# Editing a nanobody against ribosomal protein bS6

The starting design is a nanobody modelled against the face of a β-sheet in bS6, a small ribosomal subunit protein from Eubacteriales. All structures here are computer models, and every effect on binding is predicted from them rather than measured.

Target: MNKYELVYVLSTTQGDEAVAAASEKVQALVASKGTVTNVEEWGRRKLAYEIRDEKEGFYVVVNFEAAADAPYEIDRILKINEDVLRYLLIRKDN

Starting nanobody: QVQLQESGGGSVQPGGSLTLSCAASGYIFFTASLGWFRQAPGKENEGVAAIGWNGGSTTYADSVKGRFTISRDNAKDTVYLRMNSLKPEDTAIYYCASEGFNKRDGFSFGYWGQGTQVTVSS

Residues are numbered sequentially along each chain, without an antibody scheme. In CDR1, F29 rests on target L89, while T31 packs on target Y87 and hydrogen-bonds to the L89 backbone. In CDR3, F101, F107 and Y111 cover a largely hydrophobic stretch of the sheet, and E99 and K103 form salt bridges with target R86 and E40.

Each trial edits the parent sequence, meaning the best design so far, and is compared with it.

## 1. What does asparagine do at position 33?

S33N enlarges a CDR1 serine that only grazes target R86. Predicted binding is unchanged, so the parent sequence stays. N33 brushes target Y49 and R86, apparently too lightly to matter.

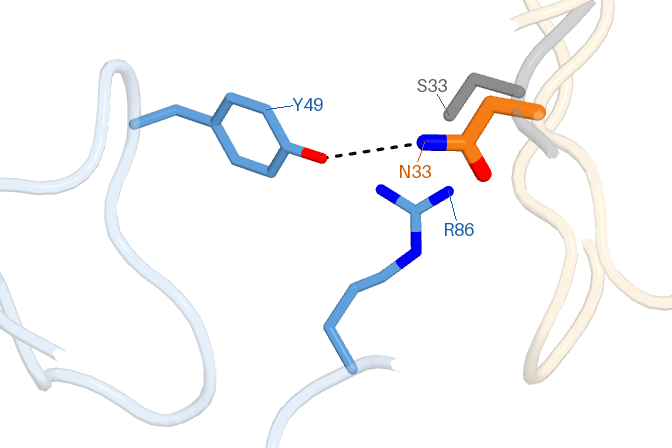
S33N near target Y49 and R86, with the old side chain gray, the new one orange and target residues blue. Only one of the repeated predictions is pictured each time, with dashes for its possible hydrogen bonds; the text follows the consensus of the predictions, so the two can differ.

## 2. How do larger rings fare in CDR1?

F29W and T31Y replace the residues lying against target L89 and Y87. The pair leaves predicted binding about where it was and is not kept.

W29 finds no steady contact. Y31 gives up the hydrogen bond to target L89, but packs on K79 and Y87 and bonds to R86 through its backbone. Binder W53 also settles against target Y49 and I51, so gains and losses may cancel.

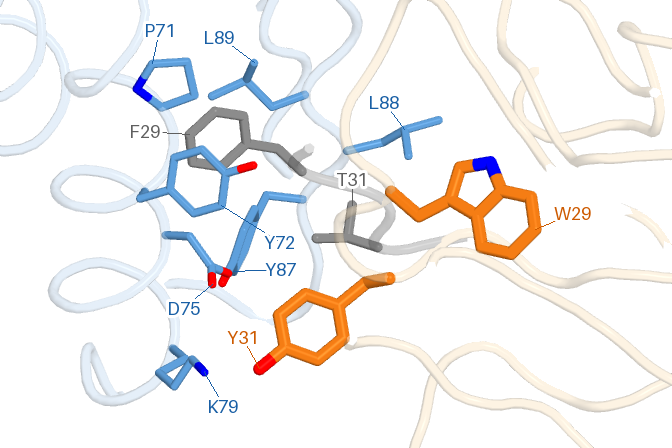
F29W and T31Y, with target residues including K79, Y87 and L89.

## 3. What happens when position 99 is neutral?

E99Q turns the glutamate paired with target R86 into an amide. Predicted binding is reduced, and the nanobody's placement becomes uncertain. Glutamine has nearly the same shape, so the missing charge is the likely cause. E99 stays.

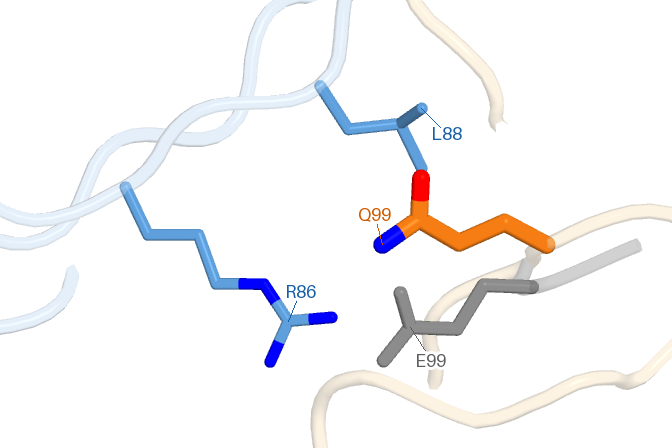
E99Q beside target R86 and L88.

## 4. What about two residues outside the contact surface?

Y27M in CDR1 and S108T in CDR3 change residues with no steady hold on the target. Together they improve predicted binding, and both enter the parent sequence.

Neither new residue makes a lasting contact, but binder I28 now packs on target L89, and T31 on target L88. The loops may sit a little differently, though neither edit can be credited alone.

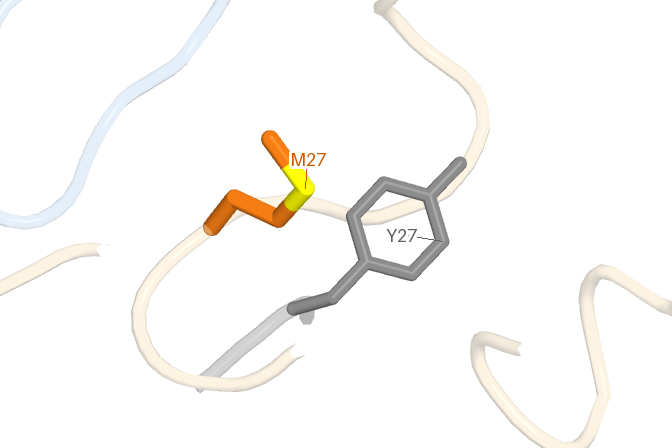
Y27M, with no target residue close enough to be drawn.

## 5. What comes of shrinking one residue and enlarging another?

S33G and Y111W alter light contacts with target R86 and I90, respectively. Predicted binding is reduced, and the pair is dropped.

Both positions lose steady contact, and binder W53 loses a hydrogen bond to target Y49. Glycine may loosen the support for W53, or tryptophan may fit poorly beside I90.

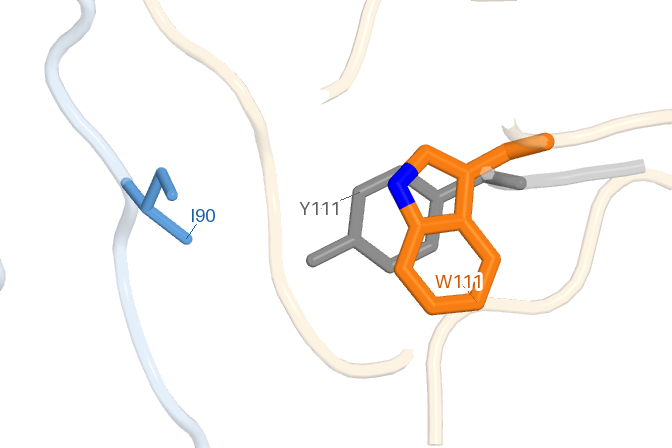
Y111W next to target I90.

## 6. What does reversing the charge at 104 do?

R104E replaces a CDR3 arginine that just reaches target R45. There is no real change in predicted binding, and the parent sequence stands. Glutamate might be expected to attract R45, but it makes no steady contact, suggesting that this position lies too far out.

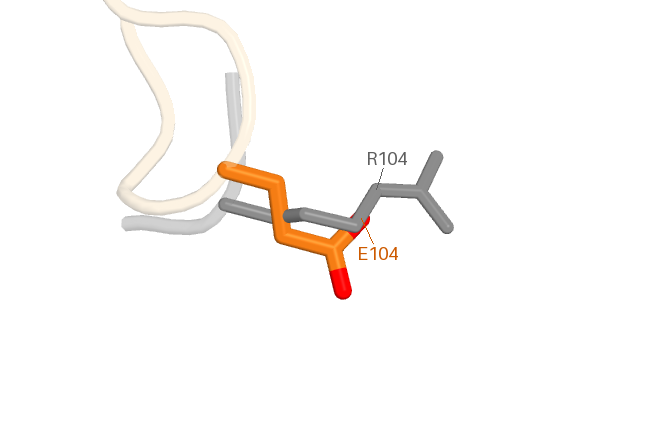
R104E, with no target residue near enough to appear.

## 7. How does glutamine fare at 31 and 107?

T31Q changes a residue lying along target R86 to L89. F107Q replaces a ring packed against target V7, V9, Y59, R86 and L88. Predicted binding falls sharply, with no reliable pose, and both edits are discarded.

A polar amide is a poor match for that mostly hydrophobic patch, making F107Q a plausible cause, although T31Q may contribute.

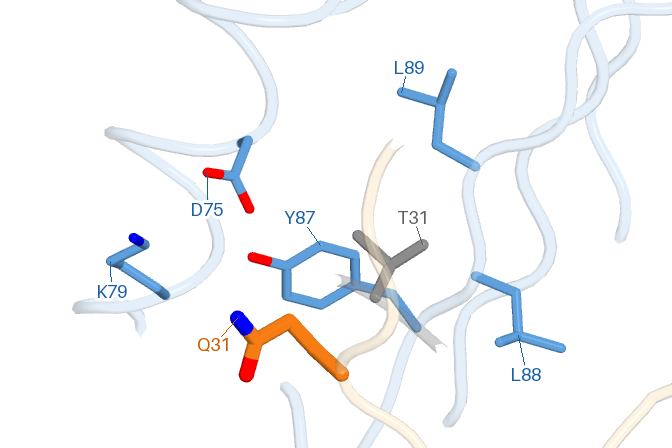
T31Q near target D75, K79 and Y87 to L89.

## 8. And glutamine at 101?

F101Q replaces the ring that sits among target V7, W42, Y59 and V61. This single edit greatly reduces predicted binding and leaves the docking unresolved. Two valines and two aromatics offer a natural seat for phenylalanine, which glutamine probably cannot fill. F101 remains.

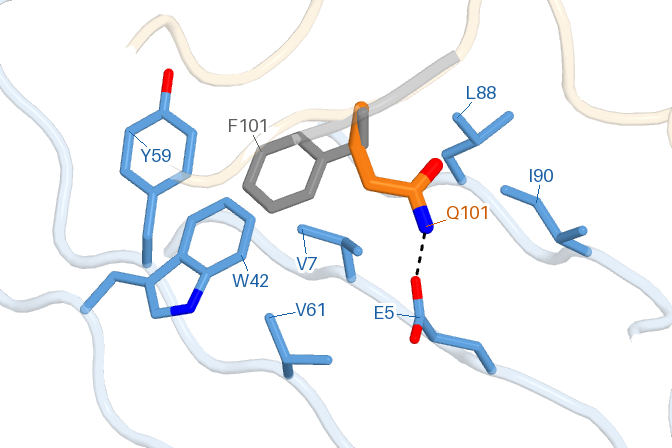
F101Q among target residues including V7, W42, Y59 and V61.

## 9. How do leucine and histidine compare with phenylalanine?

F101L and F107H change both rings on the patch around target V7 and Y59. Predicted binding is much reduced, no convincing complex emerges, and the parent sequence stays.

Leucine is hydrophobic but not flat, while histidine is flat but smaller and more polar. The patch may need size, shape and hydrophobicity together.

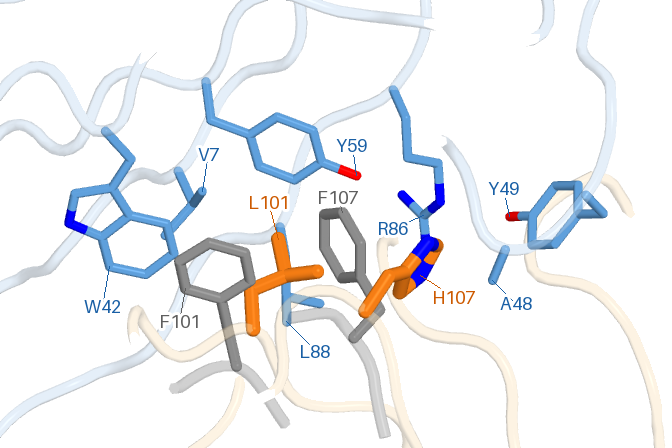
F101L and F107H, with target residues including V7, W42, Y59 and L88.

## 10. What does a ring do at position 102?

N102F replaces an asparagine in glancing contact with target W42. The result is a large reduction in predicted binding, without a dependable pose, so N102 stays.

That light contact does not explain the loss. Asparagine may help shape the turn between binder F101 and K103, or the ring may crowd it.

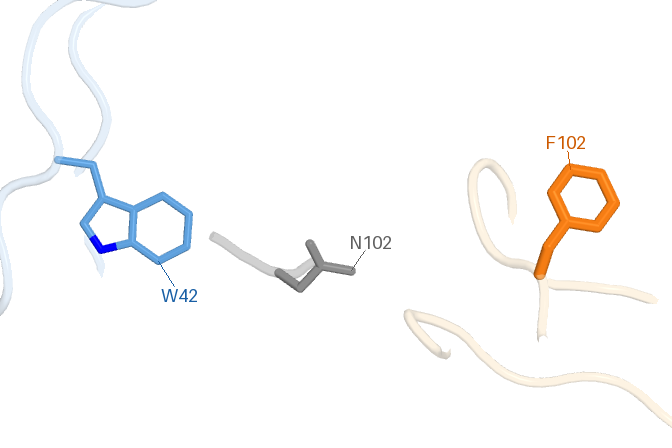
N102F near target W42, with the variant overlaid on the parent's pose.

## 11. What if isoleucine and threonine trade places?

I28T changes a residue packed on target P71 and L89, and T31I changes the threonine running along target R86 to L89. Predicted binding drops steeply, the model cannot place the nanobody with confidence, and the swap is rejected.

Position 31 accepted tyrosine in trial 2, so threonine is not indispensable there. Lost hydrophobic bulk at 28 or a poor fit for isoleucine at 31 could be responsible.

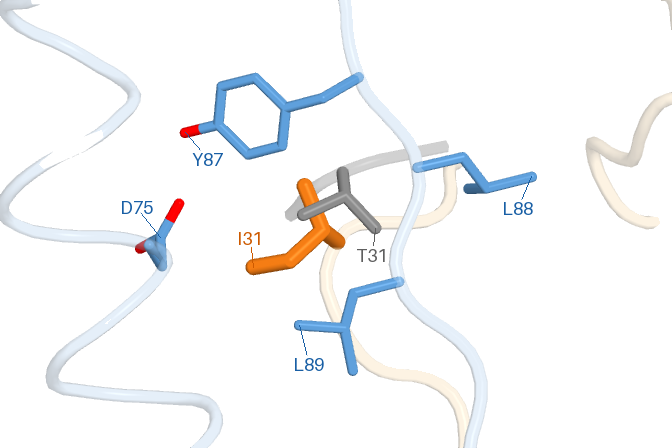
T31I near target D75 and Y87 to L89.

## 12. How do smaller residues fare at 101 and 103?

F101V shortens the residue on the target V7 patch. K103G removes a lysine that pairs with target E40 and packs on W42, while its backbone bonds to R45. Predicted binding is greatly reduced and the pose is uncertain, so neither is kept.

Valine probably covers too little surface, and glycine can form no salt bridge. Their separate costs are unknown.

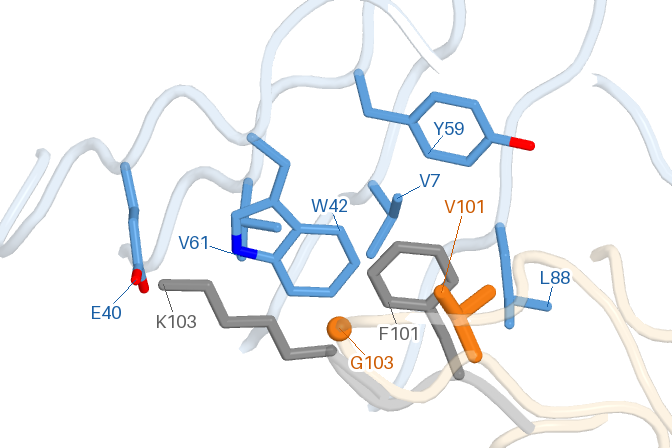
F101V and K103G, with target residues including V7, E40 and W42.

## 13. What does moving a hydroxyl between loops do?

T31V removes the hydroxyl beside the target L89 backbone, and F107Y adds one to the ring on target V7, V9 and L88. Though chemically modest, the edits strongly reduce predicted binding and give no trustworthy pose. The parent sequence stays.

The added hydroxyl may be buried without a partner, or valine may suit position 31 poorly.

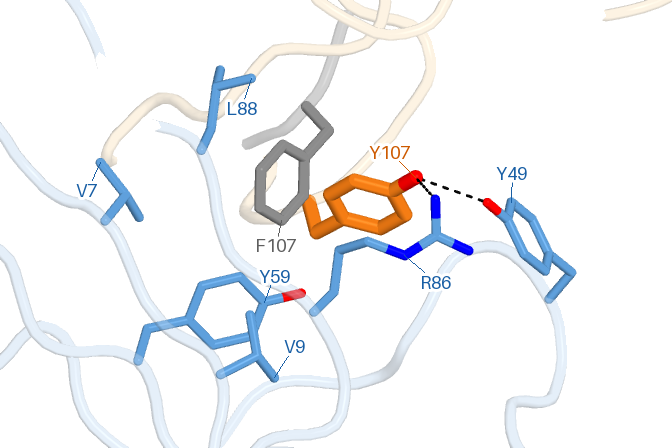
F107Y among target V7, V9, Y49, Y59, R86 and L88.

## 14. How do polar residues fare at 30 and 53?

F30H replaces a ring packed on target Y72 and D75. W53Q replaces a CDR2 tryptophan that hydrogen-bonds to target Y49 and packs on R86. Predicted binding improves greatly, and this becomes the parent sequence.

H30 hydrogen-bonds to target D75, offering the carboxylate a partner that phenylalanine could not, while Q53 only skims Y49 and R86. Binder T31 loses its contacts with target L88 and L89, but V2 gains packing on target I90, I28 reaches target Y72, and G26 makes a backbone bond with target R91. CDR1 appears to have reseated.

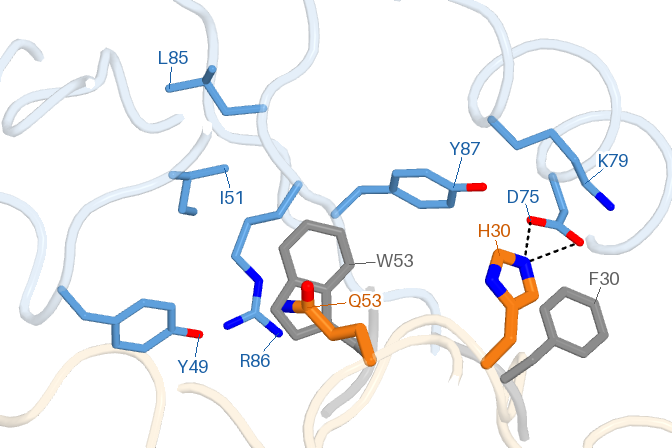
F30H and W53Q, with target residues including Y49, D75 and R86.

## 15. What do aspartate and proline do in CDR3?

F101D and K103P replace the two residues packed on target W42, one of them also paired with target E40. Predicted binding is reduced severely, with no settled pose, and the edits are dropped.

Aspartate would bring a charge onto a hydrophobic surface, while proline removes the salt bridge and may distort the loop.

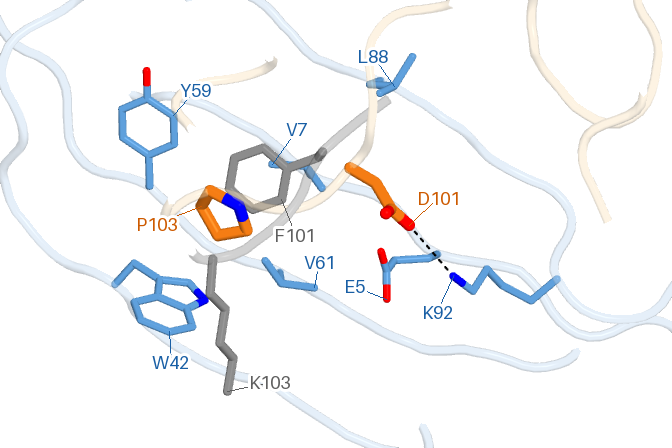
F101D and K103P, with target residues including V7, W42 and Y59.

## 16. How do aliphatic side chains fare at 100 and 107?

G100M adds bulk where glycine grazes target L88, and F107L replaces the neighboring ring on the sheet. A large loss in predicted binding follows, so the parent sequence holds.

M100 still only grazes L88. L107 brushes target R86 and L88 and no longer reaches V7, V9 or Y59. Leucine seems too small for this site, though methionine could also strain the loop.

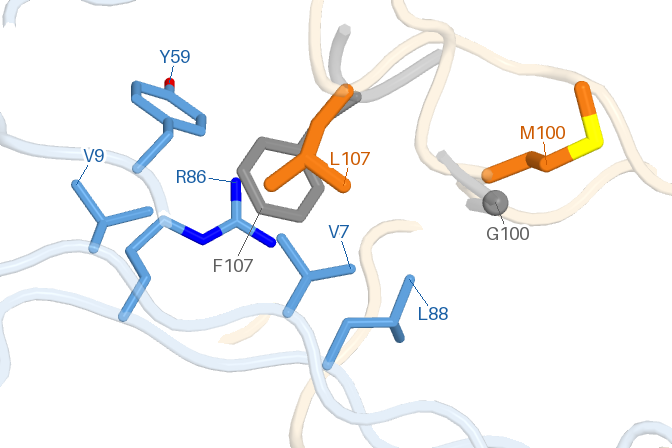
G100M and F107L near target V7, V9, Y59, R86 and L88.

## 17. What about tyrosine at 30 and leucine at 103?

H30Y and K103L replace the partners of target D75 and E40. Predicted binding is far weaker, the binding mode is unclear, and neither edit is retained.

Leucine cannot pair with E40, and tyrosine's hydroxyl may extend too far to meet D75. Either could account for the decline.

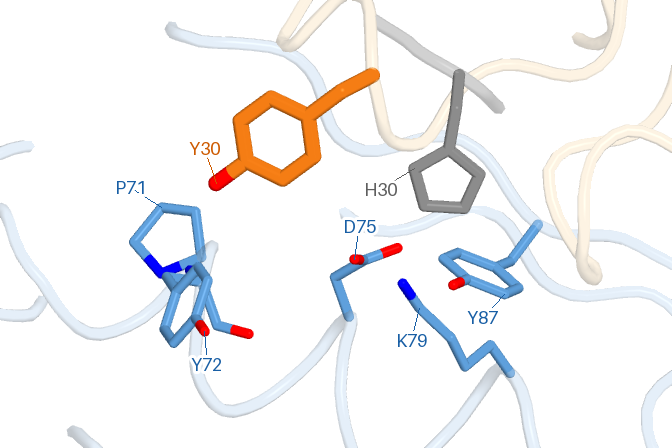
H30Y near target P71, Y72, D75, K79 and Y87.

## 18. What does a side chain do at position 26?

G26S changes a glycine whose backbone bonds to that of target R91. Predicted binding is essentially unchanged, and G26 stays.

S26 preserves that bond, and both it and binder Q1 gain hydrogen bonds to target N94. That residue ends the chain and is probably mobile, which may limit their value.

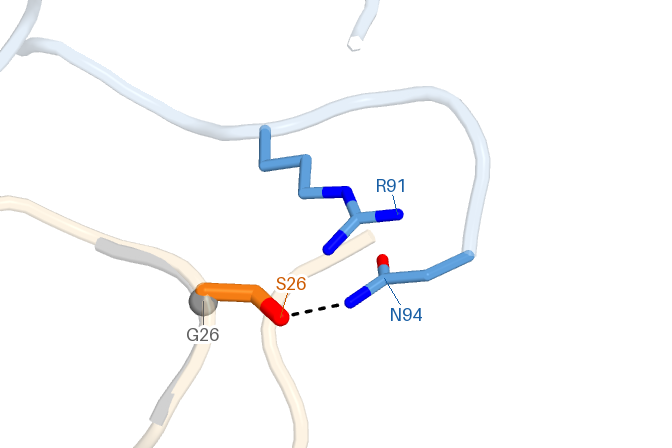
G26S beside target R91 and N94.

## 19. What happens when tryptophan returns to 53?

Q53W reverses an earlier edit, replacing a glutamine in faint contact with target Y49 and R86. Predicted binding is improved, and the edit is kept.

W53 hydrogen-bonds to target Y49 and packs on I51 and R86, probably helped by its broad ring. Binder T31 also regains target L88. Since undoing W53Q helps, the gain in trial 14 can be assigned to F30H.

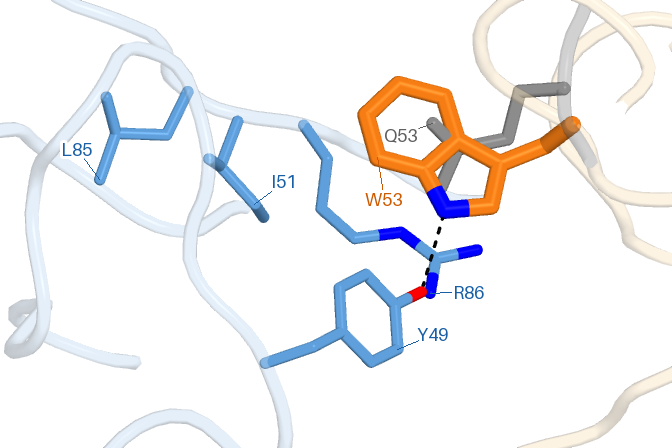
Q53W among target Y49, I51, L85 and R86.

## The resulting design

The best design comes from trial 19 and differs from the start by Y27M, F30H and S108T. Its predicted binding is greatly improved, and its modelled interface is confident.

Final nanobody: QVQLQESGGGSVQPGGSLTLSCAASGMIFHTASLGWFRQAPGKENEGVAAIGWNGGSTTYADSVKGRFTISRDNAKDTVYLRMNSLKPEDTAIYYCASEGFNKRDGFTFGYWGQGTQVTVSS

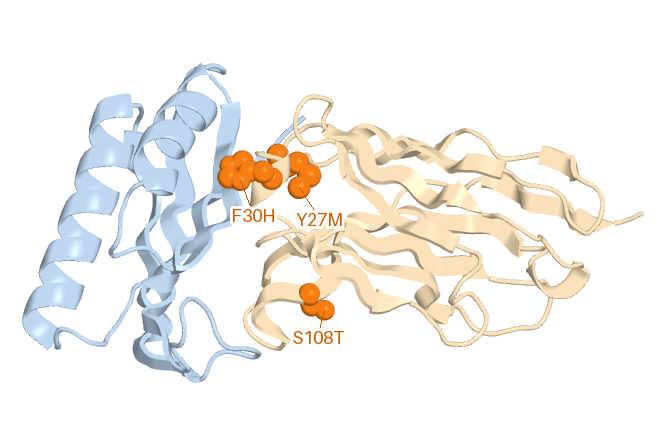
The final complex, with the target pale blue, the binder pale orange and side chains that differ from the start as orange spheres.

## What bS6 wants from a binder

The predictions favor phenylalanines at binder positions 101 and 107, covering target V7, V9, W42, Y59, V61 and L88. Every variant replacing either fares much worse, although only F101Q is tested alone. Beside them, the models favor a negative charge at 99 for target R86. K103 opposite target E40 also looks worth keeping, on the evidence of paired edits.

Around this core, the predictions favor histidine at 30 to bond with target D75, and tryptophan at 53 against target Y49, I51 and R86. Hydrophobic I28 lies between the target's helix and L89, T31 follows the neighboring strand, and V2, M27 and Y111 pack on target I90.

The predictions argue against shrinking the two central rings or making them polar, neutralizing E99, or putting phenylalanine at 102. Peripheral edits such as S33N, R104E and G26S bring no computed benefit.